User: Which surface of this Sulfolobaceae thiamine-binding protein domain-containing protein does the antibody Fv cover?

Target: MKVLVDIAVEPLGTSSTSISKYVKKVFEILDRRGIRYYPAPSMTTIELDDITQLGYLLKEINDELEKMGVKRVVTLLKIDDRRDKENSIDHKLEVIKK

Starting binder: VH: QVQLVQSGAEVKKPGASVKVSCKASGYTDDYLISHWVRQAPGQGLEWMGRIEPVPGVAKYAPRLQDRVTMTRDTSTSTVYMELSSLRSEDTAVYYCARIIYSGGRDDWVWGQGTTVTVSS VL: DVVMTQSPLSLPVTLGQPASISCKSSQSLDFGYFNTRLNWFQQRPGQSPRRLIYKISKRASGVPDRFSGSGSGTDFTLKISRVEAEDVGVYYCMQSTYDPYTFGQGTRLEIK

A model of the two together, with the target as the first chain:
């Protein structure tokens, strides 16, 4: 059973086009954790095996961004925990094609 | 640089259990997911599952999920794989692995392997 | 489960010549814009495996540029532009887009 999370990680206090490097770091973290994700213009949908993984993912993201000089991060989350049917990125994309 | 050191070889009888350890040293980060992969003699590689040491969430290959348990001890940077109800076809080298960034790129870092022999 | 099928299973190659290994998946591995997690591993005799390529075409750390990966959908290829003696071993493709992760059966590369 998957938990779908839409996530937007917004580093604050940066004033340049260097925002793309922070977004790349987030994707690297998702990749090494084996988390499937689908980027969209304003948010990224990710799949988690268990909701408890979210807190540790966010901590790693914030720790890594701090190493890159980011002192404040605002993160927006929409958490979709569906237990009556399959809840995957593939399934959601398939439904909207119909 | 991360090194993964596994426990030593084991010989087991059918029906027994085996527990293999994998200790990380060097640059260690409790966020990193550990994978277990086995290789029967003269055969290819089979993914067994993964564990995220914090918070301890594991996911198993469906073929093994009724017999495999993965656990961890974060205080020693060690993960464990236990396989129960052993059969002769479980004879294999068992590897642990992690994905880390090395030189700005992803690497799978592998343990040295643990030979488990199941014989009657 | 996604079945990964490699060809050839045995690949004798002359030193300095190119080599090519095919990997086919039983279902499309296309997912999102850049999330196709198709990997290539090398296992030298008596050693643990080592990842060469991830995400179809990205080389892992320390992997020479004579190794390249390509493909999409169900068809993927590992190429070695000039085979060296150190390249002897078994090569595995592996998909990590879908659970469970699955490996191809392996291709043994030998110098003839």
């Amino acid at each position: 059973m998957k938990v779908l999370v839409d996530i937007a990680v917004e580093p604050l206090g940066t004033s340049s086009t260097s925002i793309s490097k922070y977004v790349k770091k987030v994707f690297e973290i998702l990749d090494r954790r084996g988390i499937r994700y689908y980027p969209a213009p304003s948010m990224t949908t990710i799949e988690l095996d268990d909701i408890t993984q979210l807190g540790y993912l966010l901590k790693e993201i914030n720790d890594e961004l701090e190493k890159m000089g980011v002192k404040r991060v605002v993160t927006l989350l929409k958490i979709d925990d569906r237990r009556d049917k399959e809840n995957s990125i593939d399934h959601k994309l398939e439904v909207i094609k119909k | 640089q991360v090194q993964l050191v596994q426990s030593g070889a084991e010989v087991k009888k059918p029906g027994a259990s085996v527990k293999v350890s994998c200790k990380a040293s060097g640059y260690t980060d409790d966020y990193l997911i550990s994978h277990w992969v086995r290789q029967a003699p003269g055969q290819g590689l089979e993914w067994m599952g993964r564990i995220e040491p914090v918070p301890g969430v594991a996911k198993y290959a469906p073929r093994l999920q009724d017999r495999v348990t993965m656990t961890r001890d974060t205080s020693t940077s060690t993960v464990y794989m236990e396989l129960s109800s052993l059969r002769s076809e479980d004879t294999a080298v068992y590897y642990c692995a992690r994905i880390i960034y090395s030189g700005g790129r992803d690497d799978w870092v592998w343990g040295q392997g643990t030979t488990v022999t199941v014989s009657s | 489960d996604v079945v990964m099928t490699q060809s050839p299973l045995s690949l004798p190659v002359t030193l300095g010549q190119p080599a090519s290994i095919s990997c086919k998946s039983s279902q499309s591995l296309d997912f999102g814009y850049f999330n196709t997690r198709l990997n290539w591993f090398q296992q030298r005799p008596g050693q643990s495996p080592r990842r060469l390529i991830y995400k179809i075409s990205k080389r892992a750390s320390g992997v020479p540029d004579r190794f390249s990966g390509s493909g999409s959908g169900t068809d993927f290829t590992l190429k070695i532009s000039r085979v060296e003696a150190e390249d002897v071993g078994v090569y595995y493709c592996m998909q990590s887009t879908y659970d469970p992760y699955t490996f191809g059966q392996g291709t043994r590369l030998e110098i003839k």

Advisor: The heavy chain covers helical surface around target R32, R33 and T52 to D63. The light chain covers target D31 and the loop and strand from G34 to P39, reaching I89. Numbering is sequential along each chain. All structures and outcomes here are computed predictions, unverified by measurement.

User: Does heavy K59->R/light R37->I/light T97->Q leave affinity intact?

Advisor: No, predicted affinity drops sharply. Light R37 forms a salt bridge with target D31 and hydrogen bonds to the backbone of G34 and I35, which isoleucine's side chain cannot do. Heavy R59 keeps a positive charge at a position near target K2, while light T97 bonds to target R36 through its backbone. The mutant has no reliable placement, so blaming the lost arginine is an inference.

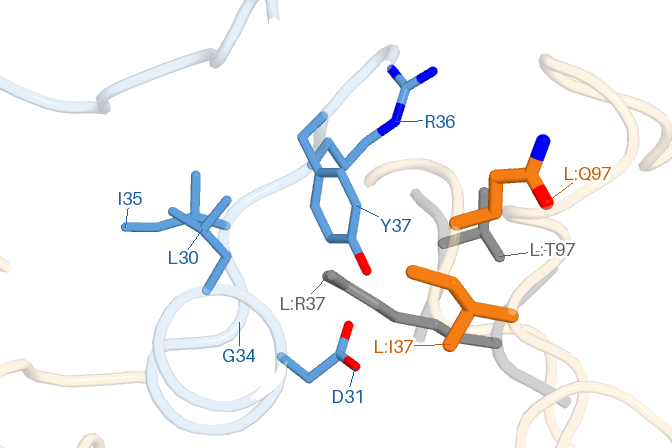
Light R37->I/T97->Q near target D31, G34 and R36, with old side chains gray, new ones orange and target residues blue. The close-ups each come from a single predicted structure, whose polar contacts are dashed; the description keeps to bonds found in a majority of the models.

User: After heavy E52->D/V54->L, does the binder bind more or less avidly?

Advisor: More avidly, the predictions suggest, and this becomes the baseline. The shorter aspartate keeps the salt bridge to target R33 and the hydrogen bond to Q53, while the larger leucine still rests against target Y56. Either may fit better. Elsewhere, light Y98 gains a hydrogen bond to target D90, and heavy Y31 loses one to target D63.

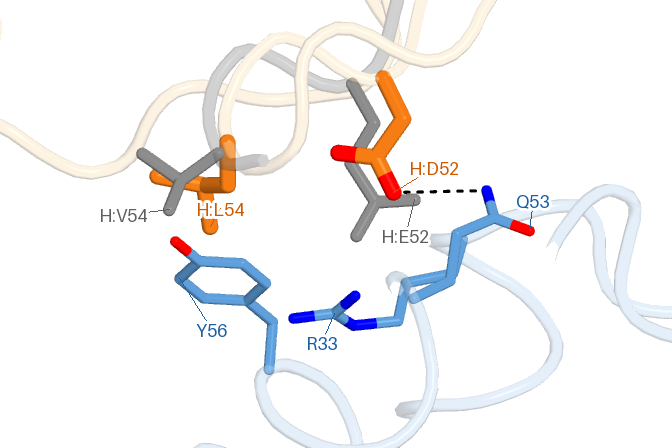
Heavy E52->D/V54->L beside target R33, Q53 and Y56.

User: Say whether heavy I33->E/heavy V57->W/light R37->L raises binding.

Advisor: It doesn't; predicted binding falls steeply, with no dependable arrangement of the complex. Leucine cannot supply light R37's polar bonds, glutamate puts a charge where heavy I33 lies against target R33, and tryptophan may crowd heavy V57's site at target D50 and Q53.

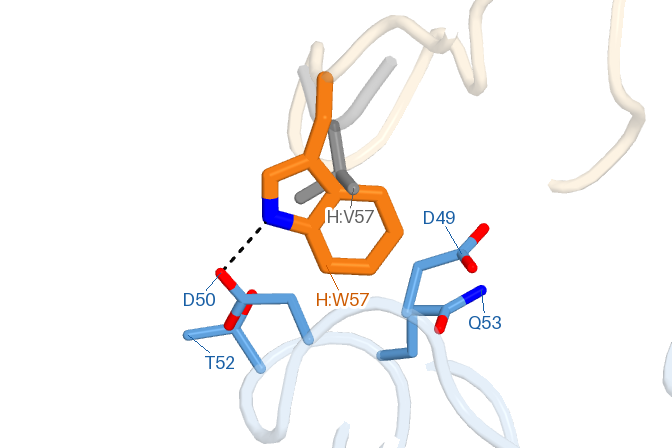
Heavy V57->W beside target D50 and Q53.

User: Suppose heavy P55->F/light F31->N/light Y98->E were introduced. What would happen to binding?

Advisor: It is predicted to weaken greatly, leaving the binder's position uncertain. Heavy P55 nestles against target T52, Q53 and Y56, where phenylalanine may be too bulky. Light F31 and Y98 both contact target R36 and D90, so losing both rings plausibly strips that patch of its packing.

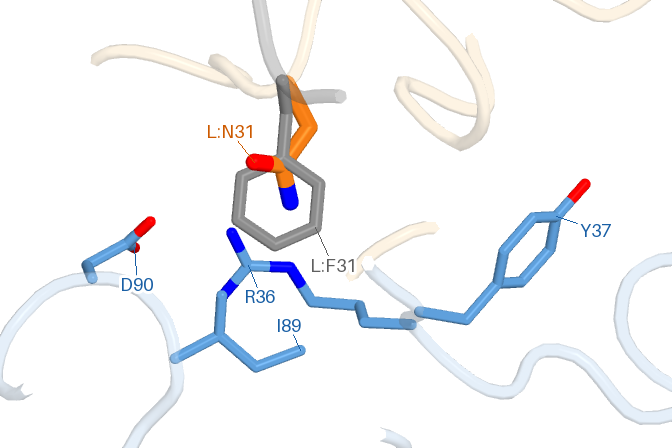
Light F31->N near target R36, I89 and D90.

User: Does heavy I99->P/light T97->Q leave affinity intact?

Advisor: Yes, predicted affinity is intact, and the baseline stays. Proline sits against target R32, which isoleucine only grazes. Glutamine keeps the bond to target R36, understandably, since it uses the binder's backbone. Light K55 gains a hydrogen bond to target Y37, while light R37 loses one to target G34.

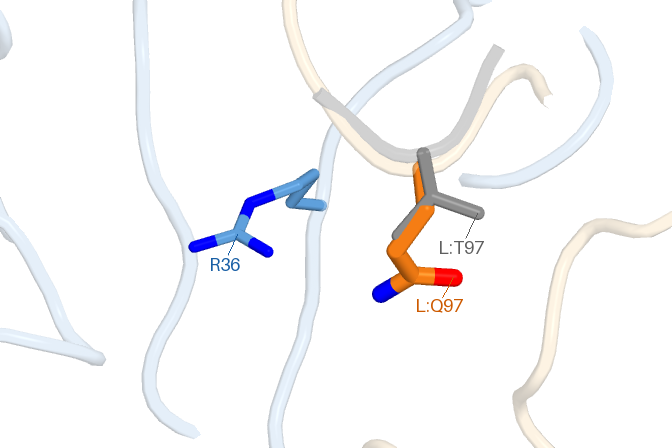
Light T97->Q beside target R36.

User: After light F31->D/R37->F, is binding more or less avid?

Advisor: Far less avid, by prediction, and no trustworthy binding mode emerges. Aspartate might attract target R36 but lacks the ring that covers R36, I89 and D90. Phenylalanine offers neither charge for target D31 nor side-chain donors for the nearby backbone.

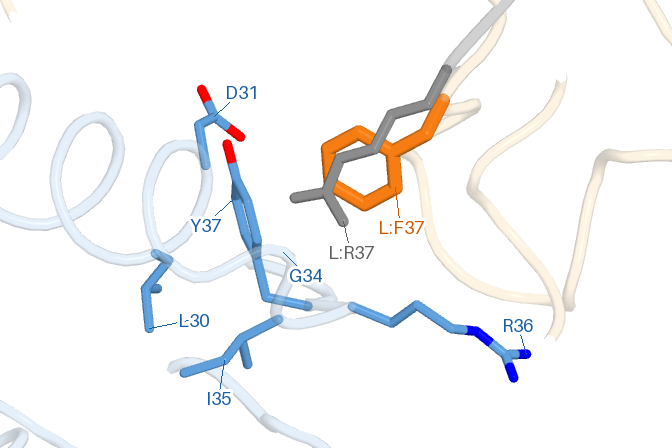
Light R37->F near target D31, G34 and I35.

User: Say whether heavy R50->H/light F31->E raises binding.

Advisor: It doesn't; it lowers predicted binding. Histidine loses the salt bridge to target D49, and glutamate trades aromatic packing for a salt bridge to target R36. The binder shifts: heavy D30 pairs with target K59, but heavy D52 and P55 lose contacts with target Q53. The new charge pairs apparently fail to compensate.

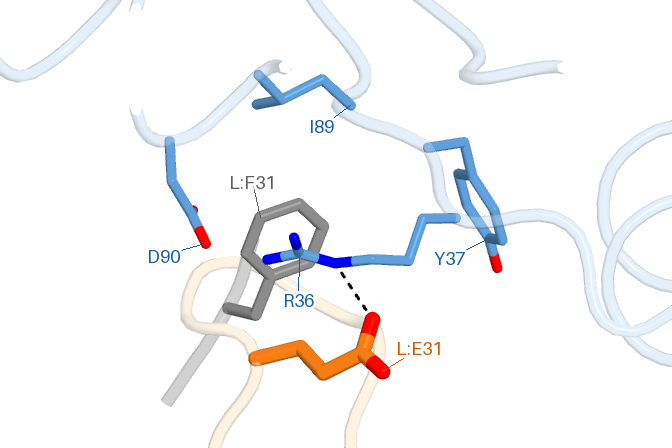
Light F31->E near target R36, I89 and D90.

User: Suppose heavy D52->N/light Y98->L/light Y101->Q were introduced. What would happen?

Advisor: Binding is expected to weaken severely, and the complex cannot be modelled reliably. Asparagine lacks the charge that pairs with target R33, and leucine lacks a hydroxyl for target D90. Light Y101 only brushes target G34, though its share cannot be separated.

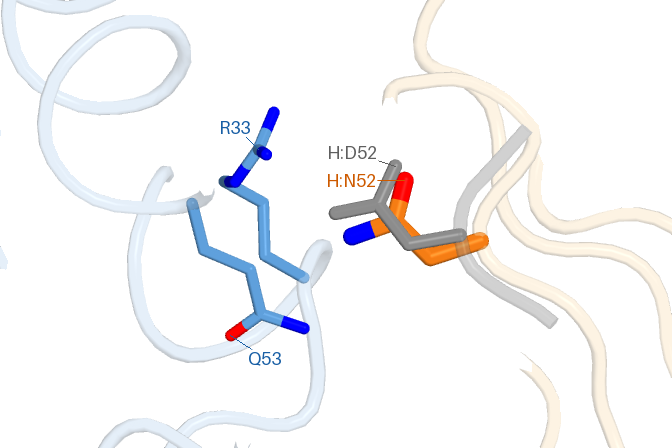
Heavy D52->N beside target R33 and Q53.

User: Does light F34->L/R37->K/Y98->S leave affinity intact?

Advisor: No, computed affinity drops greatly. Lysine keeps the salt bridge to target D31 but loses the backbone bonds to G34 and I35, suggesting that arginine's branched donor group matters beyond its charge. Serine gives up the bond to target D90 and most contact with R36. Leucine loses only a faint touch on target Y37.

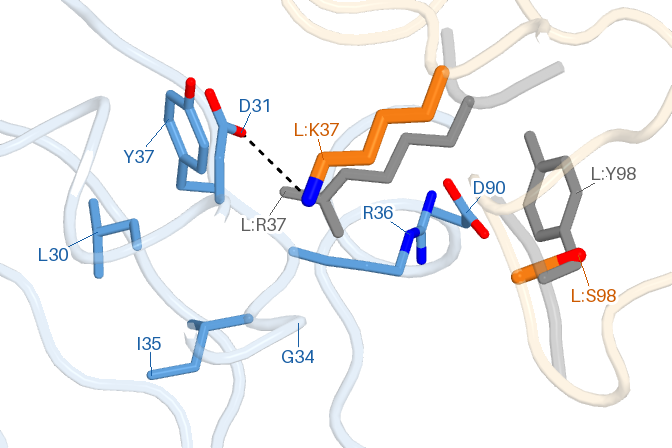
Light R37->K/Y98->S near target D31, R36 and D90.

User: After heavy D52->Q/light F31->M/light G32->P, does it bind more or less avidly?

Advisor: Less avidly, according to the predictions. Glutamine keeps the hydrogen bond to target Q53 but loses the salt bridge to R33. Methionine covers target R36 without reaching I89 or D90. Proline adds contact with target Y38, seemingly too little to offset these losses.

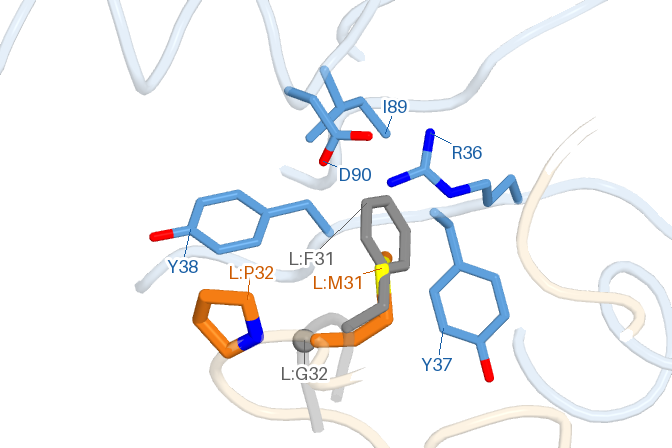
Light F31->M/G32->P near target R36, Y38 and I89.

User: Say whether heavy L32->Q/I33->P/Y101->L raises binding.

Advisor: It does, in the predictions, and this mutant becomes the baseline. Heavy L32 has no lasting target contact, whereas glutamine lies against target R32 and hydrogen bonds to E60. Proline maintains packing with target R33, and heavy L101 keeps target R32 while releasing E28. Heavy Y31 also gains hydrogen bonds to target K59 and D63. Better polar pairing with this charged helix may explain the gain, but no replacement is isolated.

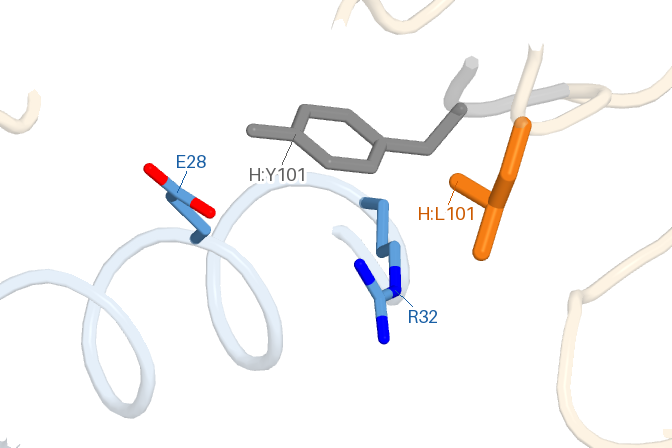
Heavy Y101->L beside target E28 and R32.

User: Suppose heavy S102->E/light N35->L/light T97->Q were introduced. What would happen to binding?

Advisor: Predicted binding would weaken. Leucine still touches target Y37 but loses asparagine's hydrogen bond to its backbone. That is the likeliest cause, since glutamine keeps the bond to target R36 and heavy position 102 has no persistent contact either way, although its new charge could matter.

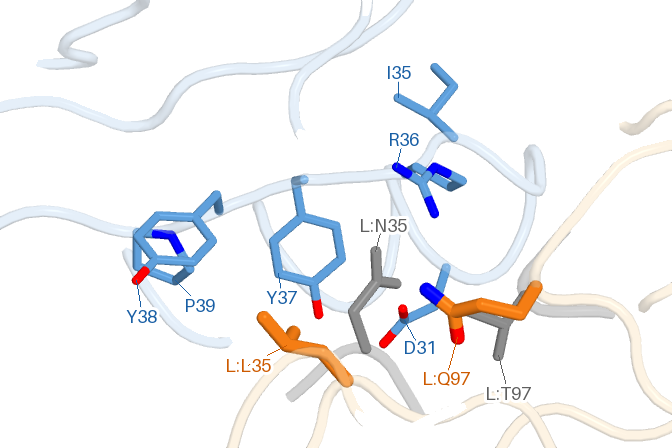
Light N35->L/T97->Q near target R36 and Y37.

User: Does light Y33->A/K55->Q leave affinity intact?

Advisor: Yes, modelled affinity is about the same, so the baseline stands. Alanine nearly loses contact with target P39, glutamine exchanges the salt bridge to target D31 for a hydrogen bond, and light T97 loses its bond to target R36. These contacts appear negotiable, perhaps because light R37 still holds target D31.

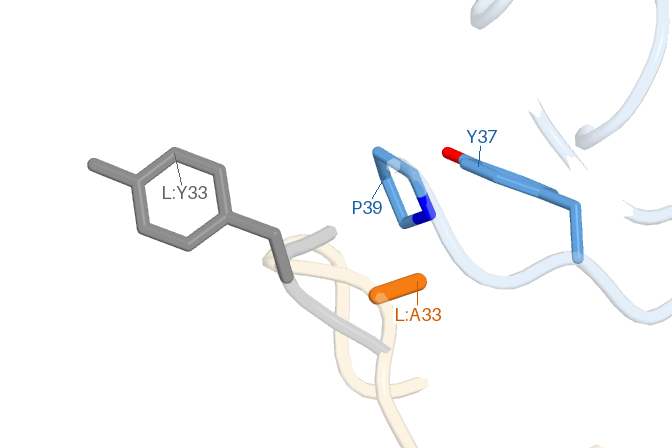
Light Y33->A beside target Y37 and P39.

User: After heavy I99->P/light I56->V/light T97->Q, is binding more or less avid?

Advisor: Apparently neither; predicted binding looks unchanged, and nothing is carried forward. Proline preserves contact with target R32, glutamine preserves the bond to target R36, and light position 56 remains uninvolved. Light R37 loses its hold on target G34, possibly balanced by light F31 reaching target Y38 and light K55 bonding to target Y37.

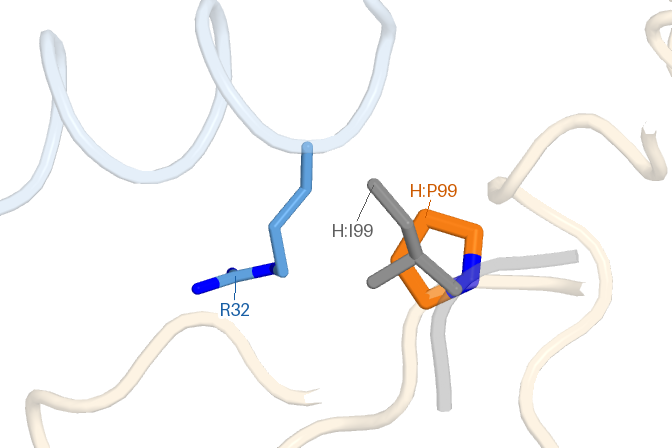
Heavy I99->P beside target R32.

User: Say whether heavy Y31->V/heavy R50->K/light G32->N raises binding.

Advisor: It doesn't; computed binding falls. Valine loses tyrosine's packing against target R33 and E60 and its hydrogen bonds to K59 and D63. Heavy K50 scarcely reaches target D49, though heavy K59 takes over that salt bridge. Asparagine adds a bond to the backbone of target Y37, apparently not enough to compensate.

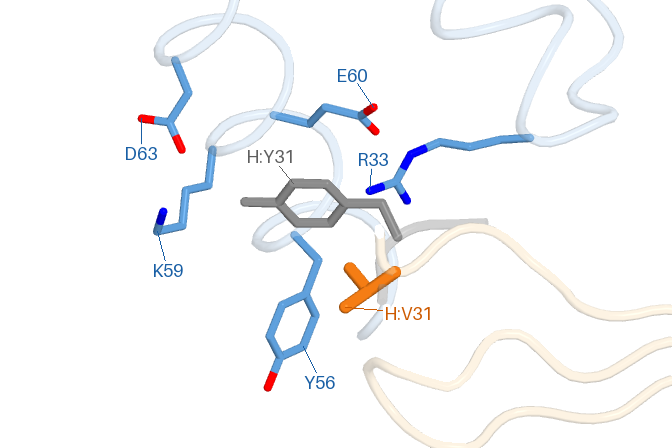
Heavy Y31->V near target R33, K59, E60 and D63.

User: Which design is best overall?

Advisor: The one carrying heavy L32->Q/I33->P/E52->D/V54->L/Y101->L, with the light chain unchanged. It is predicted to bind far better than the start, with moderate confidence in its interface.

Final binder: VH: QVQLVQSGAEVKKPGASVKVSCKASGYTDDYQPSHWVRQAPGQGLEWMGRIDPLPGVAKYAPRLQDRVTMTRDTSTSTVYMELSSLRSEDTAVYYCARIILSGGRDDWVWGQGTTVTVSS VL: DVVMTQSPLSLPVTLGQPASISCKSSQSLDFGYFNTRLNWFQQRPGQSPRRLIYKISKRASGVPDRFSGSGSGTDFTLKISRVEAEDVGVYYCMQSTYDPYTFGQGTRLEIK

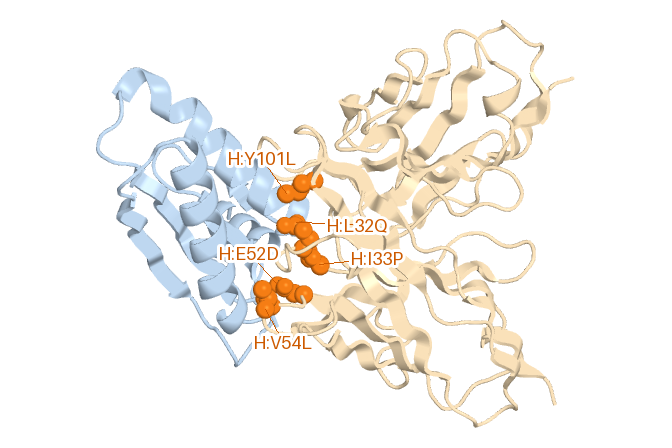
The whole final complex, with the target pale blue, the binder pale orange and side chains that differ from the start as orange spheres.

User: What does this target want from a binder?

Advisor: Every mutant combines replacements, so individual preferences are inferred. On the light chain, the predictions favor arginine at 37 for target D31 and the G34 and I35 backbone, an amide at 35 for the target Y37 backbone, and aromatic rings at 31 and 98 around target R36 and D90.

On the heavy chain, they favor tyrosine at 31 and glutamine at 32 for target K59, E60 and D63, and arginine at 50 for target D49. Aspartate at 52 suits target Q53, although its salt bridge to target R33 is absent from the final model. Modestly sized nonpolar side chains suit heavy 54, 55 and 57 against target Q53 and Y56, and heavy 33, 99 and 101 against target R32 and R33.

Light 33, 55, 56 and 97 and heavy 99 appear to tolerate some change. The predictions disfavor removing donors to the target's backbone, neutralizing heavy D52, or trading the rings at heavy 31, light 31 and light 98 for smaller or charged side chains, even when a new salt bridge forms.